User: The surface this nanobody covers on a PspA-associated domain-containing protein spans helices, strands and loops, mixing hydrophobic and charged side chains.

The target sequence is: MIVRILNENQYVVPSLYYDDINKLDNEIVHLIAKGDEKGFKNTYAKLIEIVRKNGVPMDVKAIKESDLIIPPADLTFEEARRIFVGEGLIPG

The starting nanobody is: QVQLQESGGGLVQPGGSLRLSCAASGFTVQGSWMNWVRQAPEKGLEWVSAILGFEGRTYYKDSVKGRFTVSRDNAKNTLYLQMNSLKPEDAAQYYCAKIVLLSRIEDAYRGQGTQVTVSS

The predicted pose of the binder on its target:
């Protein structure tokens, strides 16, 4: 799986990590819905770490399609809430 | 419902410029994770640029940094991509896209796209 973290390059992530990534995604969605900012920050950092630590970076100048796009590592909780709230922004 | 409509594509010579527009309805562009993505013939979708957050933080694929500028007009609920110093490798169908968290690029909300052709 080719994963892009915004403001970073792309990573080739081995398939053995796909379930871990999906579990963290589900947890992040739950933490955002629950309003748990500290939980979000911790869990989002784990997601970023899995990609950075277990992925093989690709050449920054290579033209490659990404399978998954992840927001920047410094994504704030307020930015995440706006992304999560379906077609609208929080409080909508 | 989320609706996106791209425009502003066309034929341009190498080194030329185009400005793409994306009119959005059904949601507010300000604060949303808005992206430009592109697709060349027989290729997958490629991420190009993003604008994120209430104050509008911008991000670019390395190959377009310094040449492309993403912006928005919040009063018009419209996203823009200014493309300068266009190269043949930039030729593609361009889409604006609203991406939800941890989305596959192909699953993003996007419009019908606008074609950019670069030829000498």
């Amino acid at each position: 799986m080719i994963v892009r973290i915004l403001n970073e390059n792309q990573y080739v992530v081995p398939s053995l990590y796909y379930d871990d990534i999906n579990k963290l995604d589900n947890e992040i969605v739950h933490l955002i819905a629950k309003g748990d900012e500290k939980g979000f920050k911790n869990t989002y950092a784990k997601l970023i770490e899995i990609v950075r630590k277990n992925g093989v970076p690709m050449d920054v100048k290579a033209i490659k399609e990404s399978d998954l796009i992840i927001p920047p590592a410094d994504l704030t909780f307020e930015e995440a809430r706006r992304i999560f709230v379906g077609e609208g922004l929080i409080p909508g | 419902q989320v609706q996106l409509q791209e425009s502003g594509g066309g034929l341009v010579q190498p080194g030329g410029s185009l400005r793409l527009s994306c009119a959005a309805s059904g949601f507010t562009v300000q604060g949303s994770w808005m992206n430009w993505v592109r697709q060349a013939p027989e290729k997958g979708l490629e991420w190009v640029s993003a604008i994120l957050g209430f104050e509008g933080r911008t991000y670019y694929k390395d190959s377009v940094k310094g040449r492309f500028t993403v912006s928005r007009d919040n009063a018009k609920n419209t996203l823009y991509l200014q493309m300068n110093s266009l190269k043949p490798e930039d030729a593609a169908q361009y889409y604006c896209a609203k991406i939800v968290l941890l989305s596959r690029i192909e699953d993003a909300y996007r419009g019908q796209g606008t074609q950019v052709t670069v030829s000498s």

How do they meet?

Model: All structures and binding effects here come from computed models, not measurements. Numbering is sequential along each chain, with no antibody scheme.

The binder's Trp33, Trp47 and Leu52 cover a hydrophobic patch that includes target Leu6, Ile69, Pro71, Pro72 and Ile83. Binder Arg57 pairs with target Asp74 and Glu79, while CDR3 adds nonpolar contacts through Leu101, Leu102 and Ile105.

User: Does F54E sacrifice binding strength?

Model: No, predicted strength improves greatly. In CDR2, Phe54 rests against target Arg82, whereas glutamate forms a salt bridge with it, probably a better use of that positive charge. Elsewhere, binder Lys98 pairs with target Glu87, and binder Ile105 gains packing and a backbone hydrogen bond with target Asp67. This mutant becomes the baseline.

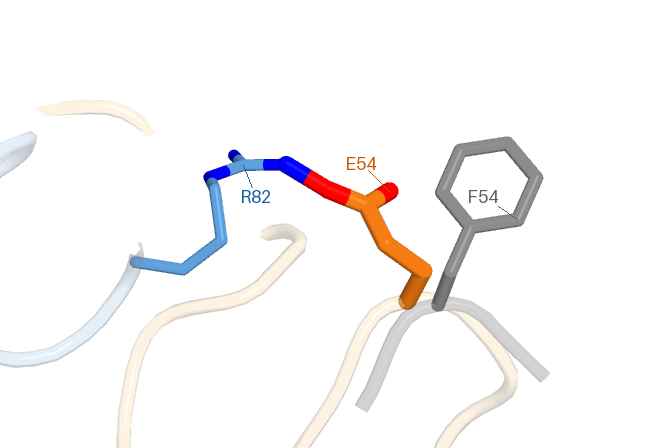
F54E is shown beside target Arg82, with the old side chain gray, the new one orange and target residues blue. In every panel, a dashed line is a polar contact in that particular model; the discussion ignores those that don't recur across predictions.

User: If L102Y were the only difference from the baseline, would binding remain the same?

Model: No, it is predicted to decrease sharply. Leu102 in CDR3 fits against target Asp25, Leu47 and Ile70. Tyrosine keeps the first two but loses Ile70, and neighboring binder Leu101 leaves target Phe84. The site appears to suit a compact aliphatic group better than a bulky ring, so Leu102 stays.

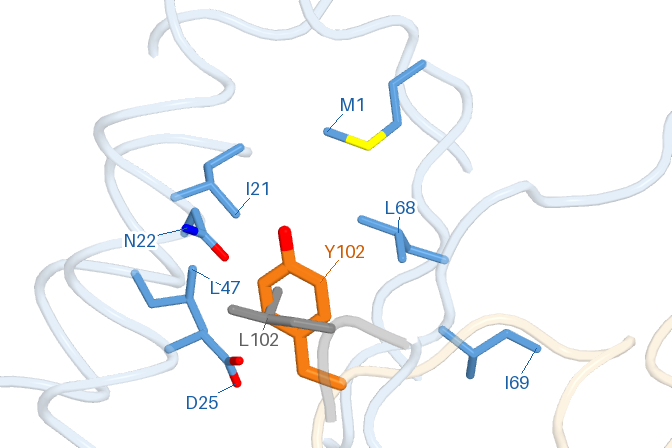
L102Y is shown among target residues including Ile21, Asp25, Leu47 and Ile69.

User: How does binding shift, if at all, with L52V?

Model: It shifts far downward in the prediction. Leu52 in CDR2 touches target Pro72 and Ile83. Valine may be too short to span them, but this mutant cannot be placed reliably, so its contacts are unknown. Leucine is kept.

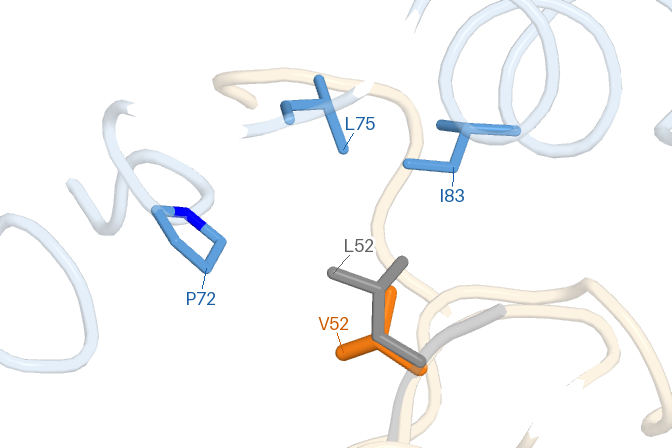
L52V is overlaid on the baseline pose near target Pro72, Leu75 and Ile83.

User: Does L52I cost binding strength?

Model: Yes, modelled strength falls. Isoleucine still reaches target Ile83 but misses Pro72, and binder Ile105 loses its hold on target Asp67. Both isoleucine and valine branch close to the backbone, which suggests that leucine's shape matters as well as its hydrophobicity. The baseline stands.

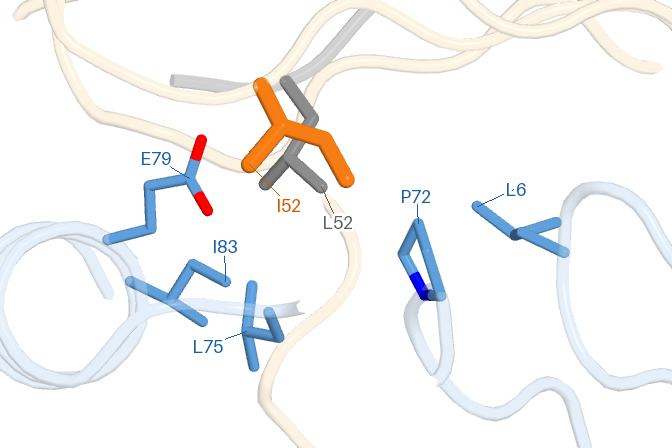
L52I is shown with target Leu6, Pro72, Leu75, Glu79 and Ile83.

User: With I105E as the only substitution, would binding stay the same?

Model: No, a large decrease is predicted. Ile105 in CDR3 lies against target Asp67, and their backbones share a hydrogen bond. Glutamate might be repelled by that aspartate, though no dependable pose is available to confirm this. Ile105 stays.

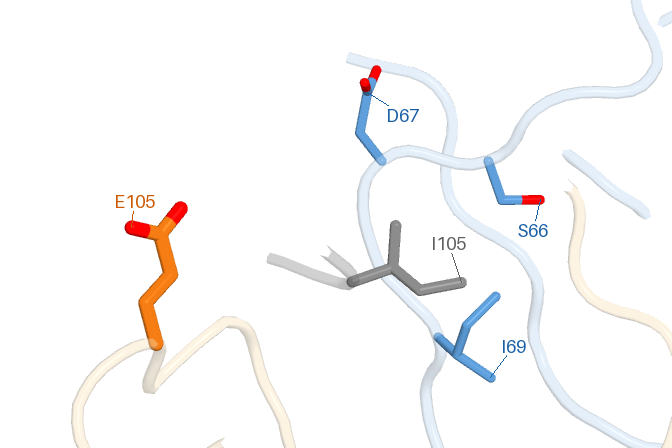
I105E is overlaid on the baseline pose beside target Ser66, Asp67 and Ile69.

User: Can you tell me how binding shifts with L101Y?

Model: Computed binding shifts downward. Leu101 in CDR3 contacts target Pro71 and Phe84; tyrosine keeps both and adds a hydrogen bond to target Asp25. However, the binder moves, gaining some contacts while its Leu102 leaves target Leu47 and its Lys98 leaves target Glu87. Accommodating the ring may cost more than the new bonds return, and the substitution is dropped.

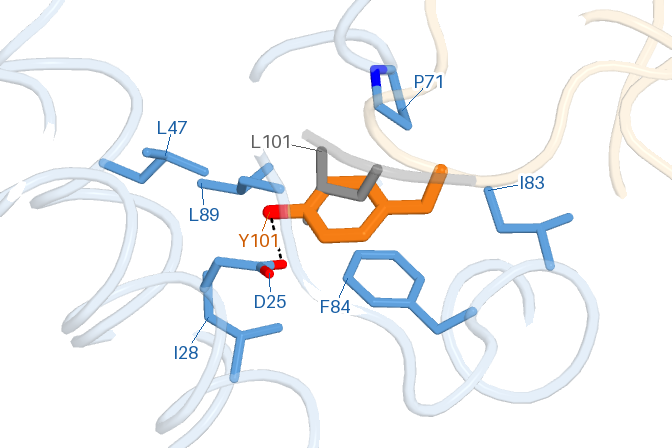
L101Y is shown among target residues including Asp25, Leu47, Pro71 and Phe84.

User: Does I99F sacrifice binding strength?

Model: No, predicted strength is roughly preserved. Either side chain at this CDR3 position leans on target Ile69, so the ring seems to add nothing that isoleucine lacks. The baseline keeps Ile99.

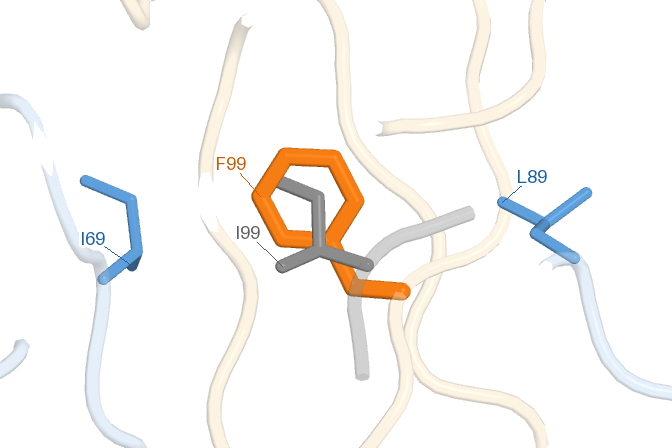
I99F is shown with target Ile69 and Leu89.

User: If L101G were the only change, would binding remain the same?

Model: No, it is expected to increase. Glycine gives up leucine's packing against target Pro71 and Phe84 but forms a backbone hydrogen bond with target Ile83. In CDR1, Gly26, Phe27 and Thr28 gain contacts with target Ile90, Leu89 and Arg82, respectively. A more flexible loop may let the binder settle differently. This mutant is the new baseline.

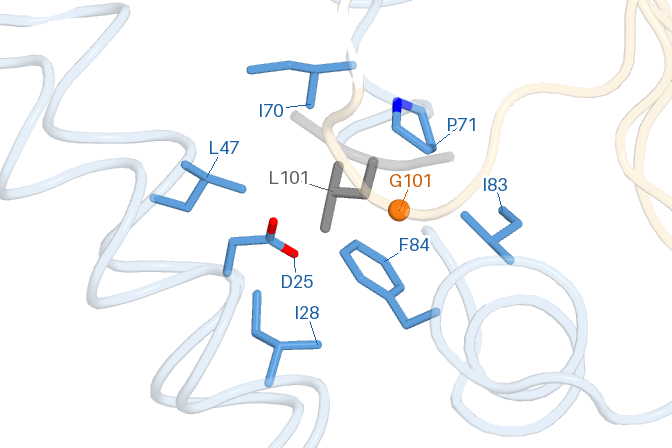
L101G is shown among target residues including Pro71, Ile83 and Phe84.

User: Which way, if any, does binding shift with W33V?

Model: It shifts steeply downward in the model. Trp33 in CDR1 spreads across target Leu6, Ile69, Pro71 and Ile83, while valine reaches only Ile83. The binder moves, and its Gly26 and Thr28 lose backbone hydrogen bonds. The broad indole ring probably anchors this patch, and it is retained.

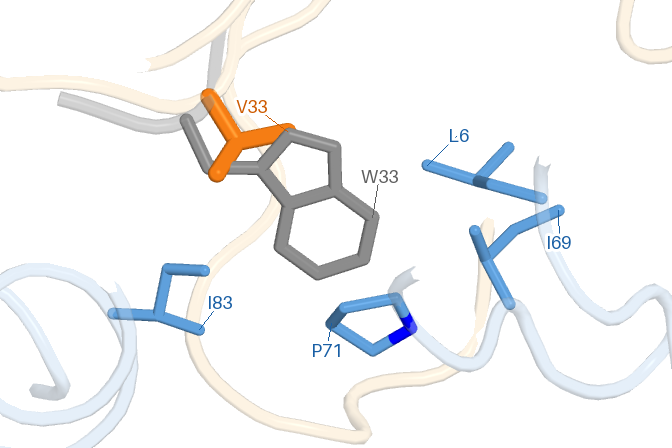
W33V is shown with target Leu6, Ile69, Pro71 and Ile83.

User: Does T28E give up any binding strength?

Model: No, computed strength is about the same. Thr28 in CDR1 hydrogen-bonds to target Arg82 and Gly88, whereas glutamate only grazes Arg82 and forms no salt bridge. Binder Gly26 and Phe27 also lose contacts, while binder Tyr109 gains one with target Ile90. These contacts do not readily explain the even result. Thr28 stays.

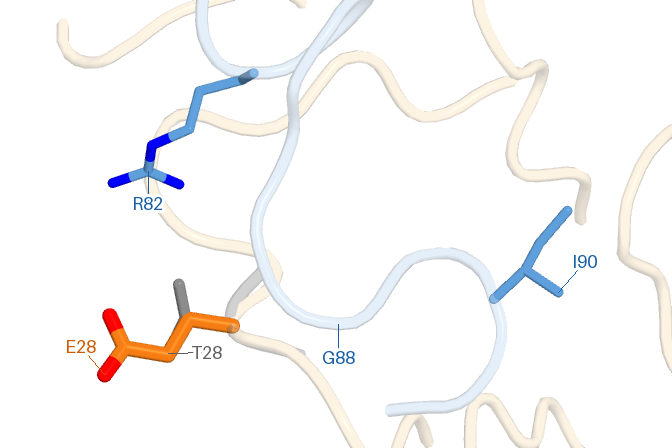
T28E is shown with target Arg82, Gly88 and Ile90.

User: Would binding remain the same with R104S alone?

Model: No, it is predicted to decrease. Arg104 in CDR3 lies along target Asp67 and forms a salt bridge with it. Short, neutral serine merely brushes target Asp67 and Leu68, so the lost charge pair is the likely cause. Arginine is kept.

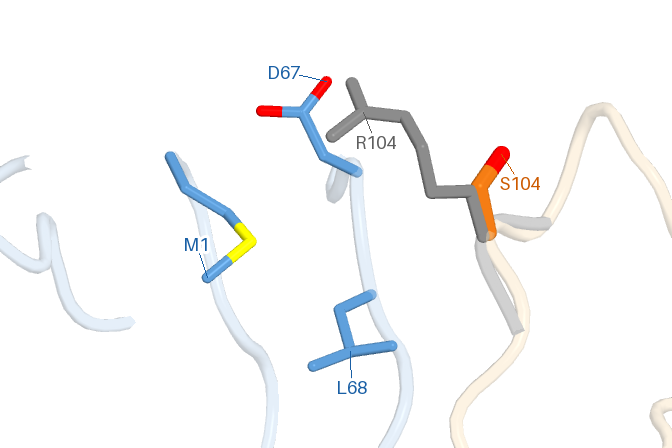
R104S is shown with target Met1, Asp67 and Leu68.

User: How does binding shift, if at all, with G101R?

Model: Predicted binding shifts upward. In place of glycine's backbone bond to target Ile83, arginine makes a salt bridge with target Asp25, hydrogen-bonds to Asn26 and lies against Val29 and Phe84. Its long stem and charged tip seem to match this partly hydrophobic, partly acidic surface. Some CDR1 contacts go, but the binder's framework Leu45 and Glu46 now meet target Ser66 and Lys64. This mutant becomes the baseline.

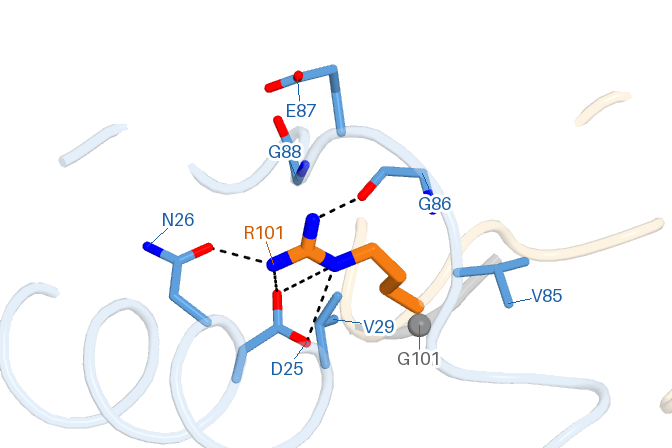
G101R is shown among target residues including Asp25, Asn26 and Val29.

User: Does T28Y sacrifice binding strength?

Model: No, modelled strength is essentially preserved. In this baseline, binder Thr28 bonds to target Arg82 through its backbone, which tyrosine also does. That may be why the side chain matters little, and threonine remains.

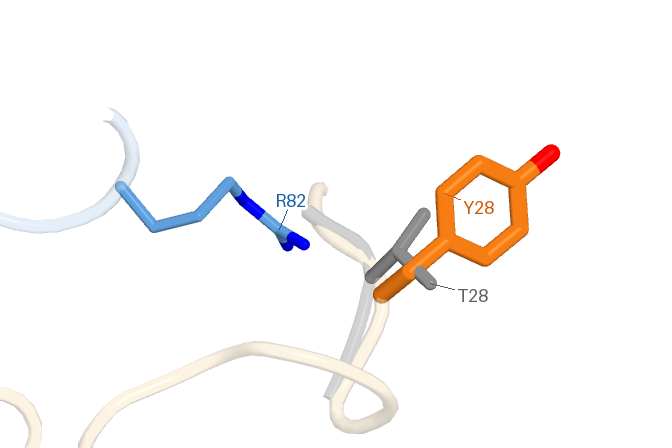
T28Y is shown beside target Arg82.

User: If I105R were the only difference, would binding hold steady?

Model: No, it is expected to fall greatly. Arginine forms a salt bridge with target Glu65 but loses isoleucine's packing against target Asp67 and Ile69, along with the backbone bond to Asp67. Binder Leu45 also parts from target Ser66. Since both charges fare poorly here, the position probably needs nonpolar packing. Ile105 stays.

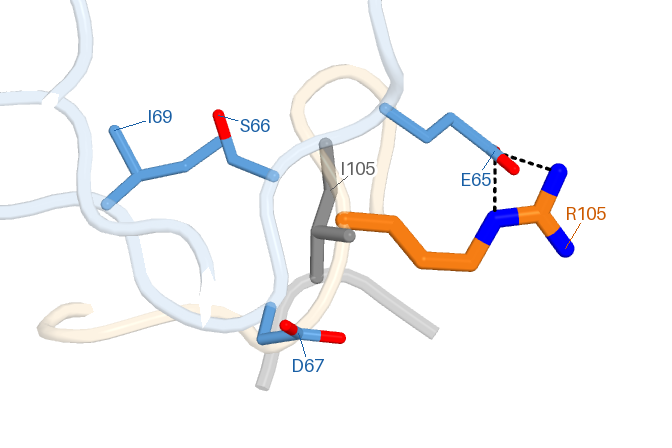
I105R is shown with target Glu65, Ser66, Asp67 and Ile69.

User: Can you tell me whether binding shifts with Q30D?

Model: It hardly shifts in the prediction. Both residues at this CDR1 position bond to target Arg82 through the backbone, which may explain the tolerance. Binder Glu54 loses its salbridge to Arg82, and the contacts do not show why that costs so little. Gln30 is kept.

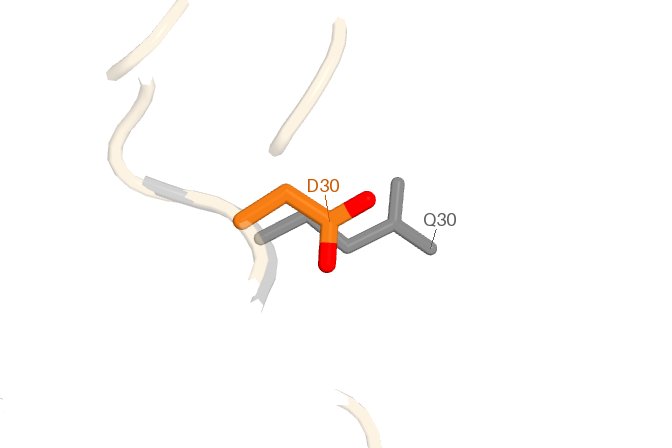
Q30D is shown with no target residue close enough to be drawn.

User: Does R101T cost binding strength?

Model: Yes, much of the predicted strength is lost. Threonine only skims target Asp25, Val29 and Phe84 and their neighbors, without arginine's salt bridge to Asp25 or hydrogen bond to Asn26. The framework contacts of binder Leu45 and Glu46 also disappear. Threonine seems to offer neither arginine's reach and charge nor glycine's flexibility, so Arg101 stays.

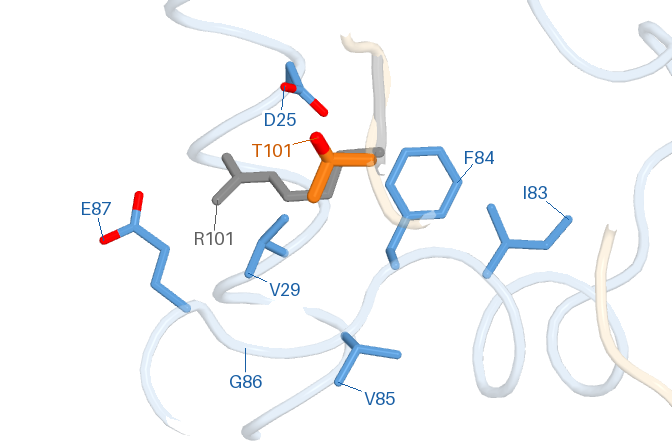
R101T is shown among target residues including Asp25, Val29, Ile83 and Phe84.

User: Which design comes out best, and what does this target want from a binder?

Model: The best carries F54E and L101R, the latter reached by way of glycine, and is predicted to bind far better than the start.

Its sequence is: QVQLQESGGGLVQPGGSLRLSCAASGFTVQGSWMNWVRQAPEKGLEWVSAILGEEGRTYYKDSVKGRFTVSRDNAKNTLYLQMNSLKPEDAAQYYCAKIVRLSRIEDAYRGQGTQVTVSS

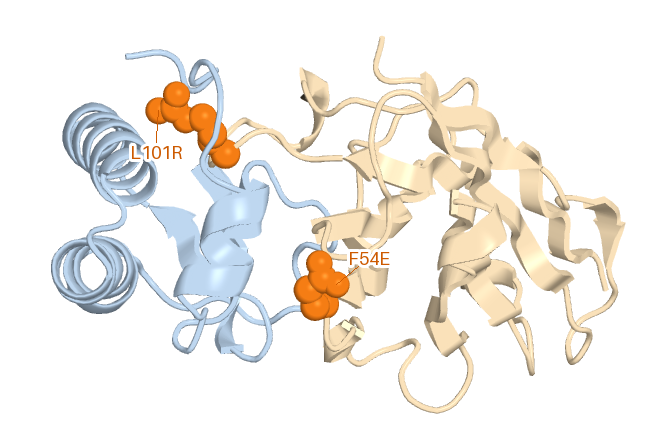
The final complex shows the target in pale blue and the binder in pale orange, with the changed side chains, Glu54 and Arg101, as orange spheres.

The predictions favor a hydrophobic center with specific shapes. On the binder, that means broad Trp33 over target Leu6, Ile69, Pro71 and Ile83, Leu52 against target Pro72 and Ile83, Leu102 against target Leu47 and Ile70, and Ile105 beside target Asp67 and Ile69.

Around that center they favor complementary charges: binder Glu54 for target Arg82, binder Arg101 for target Asp25 and binder Arg104 for target Asp67. Binder positions 28, 30 and 99 tolerate the substitutions tried, without clear gain.

They disfavor shrinking Trp33, branching near the backbone at binder position 52, tyrosine at 101 or 102, either charge at 105, and short polar replacements for Arg101 or Arg104.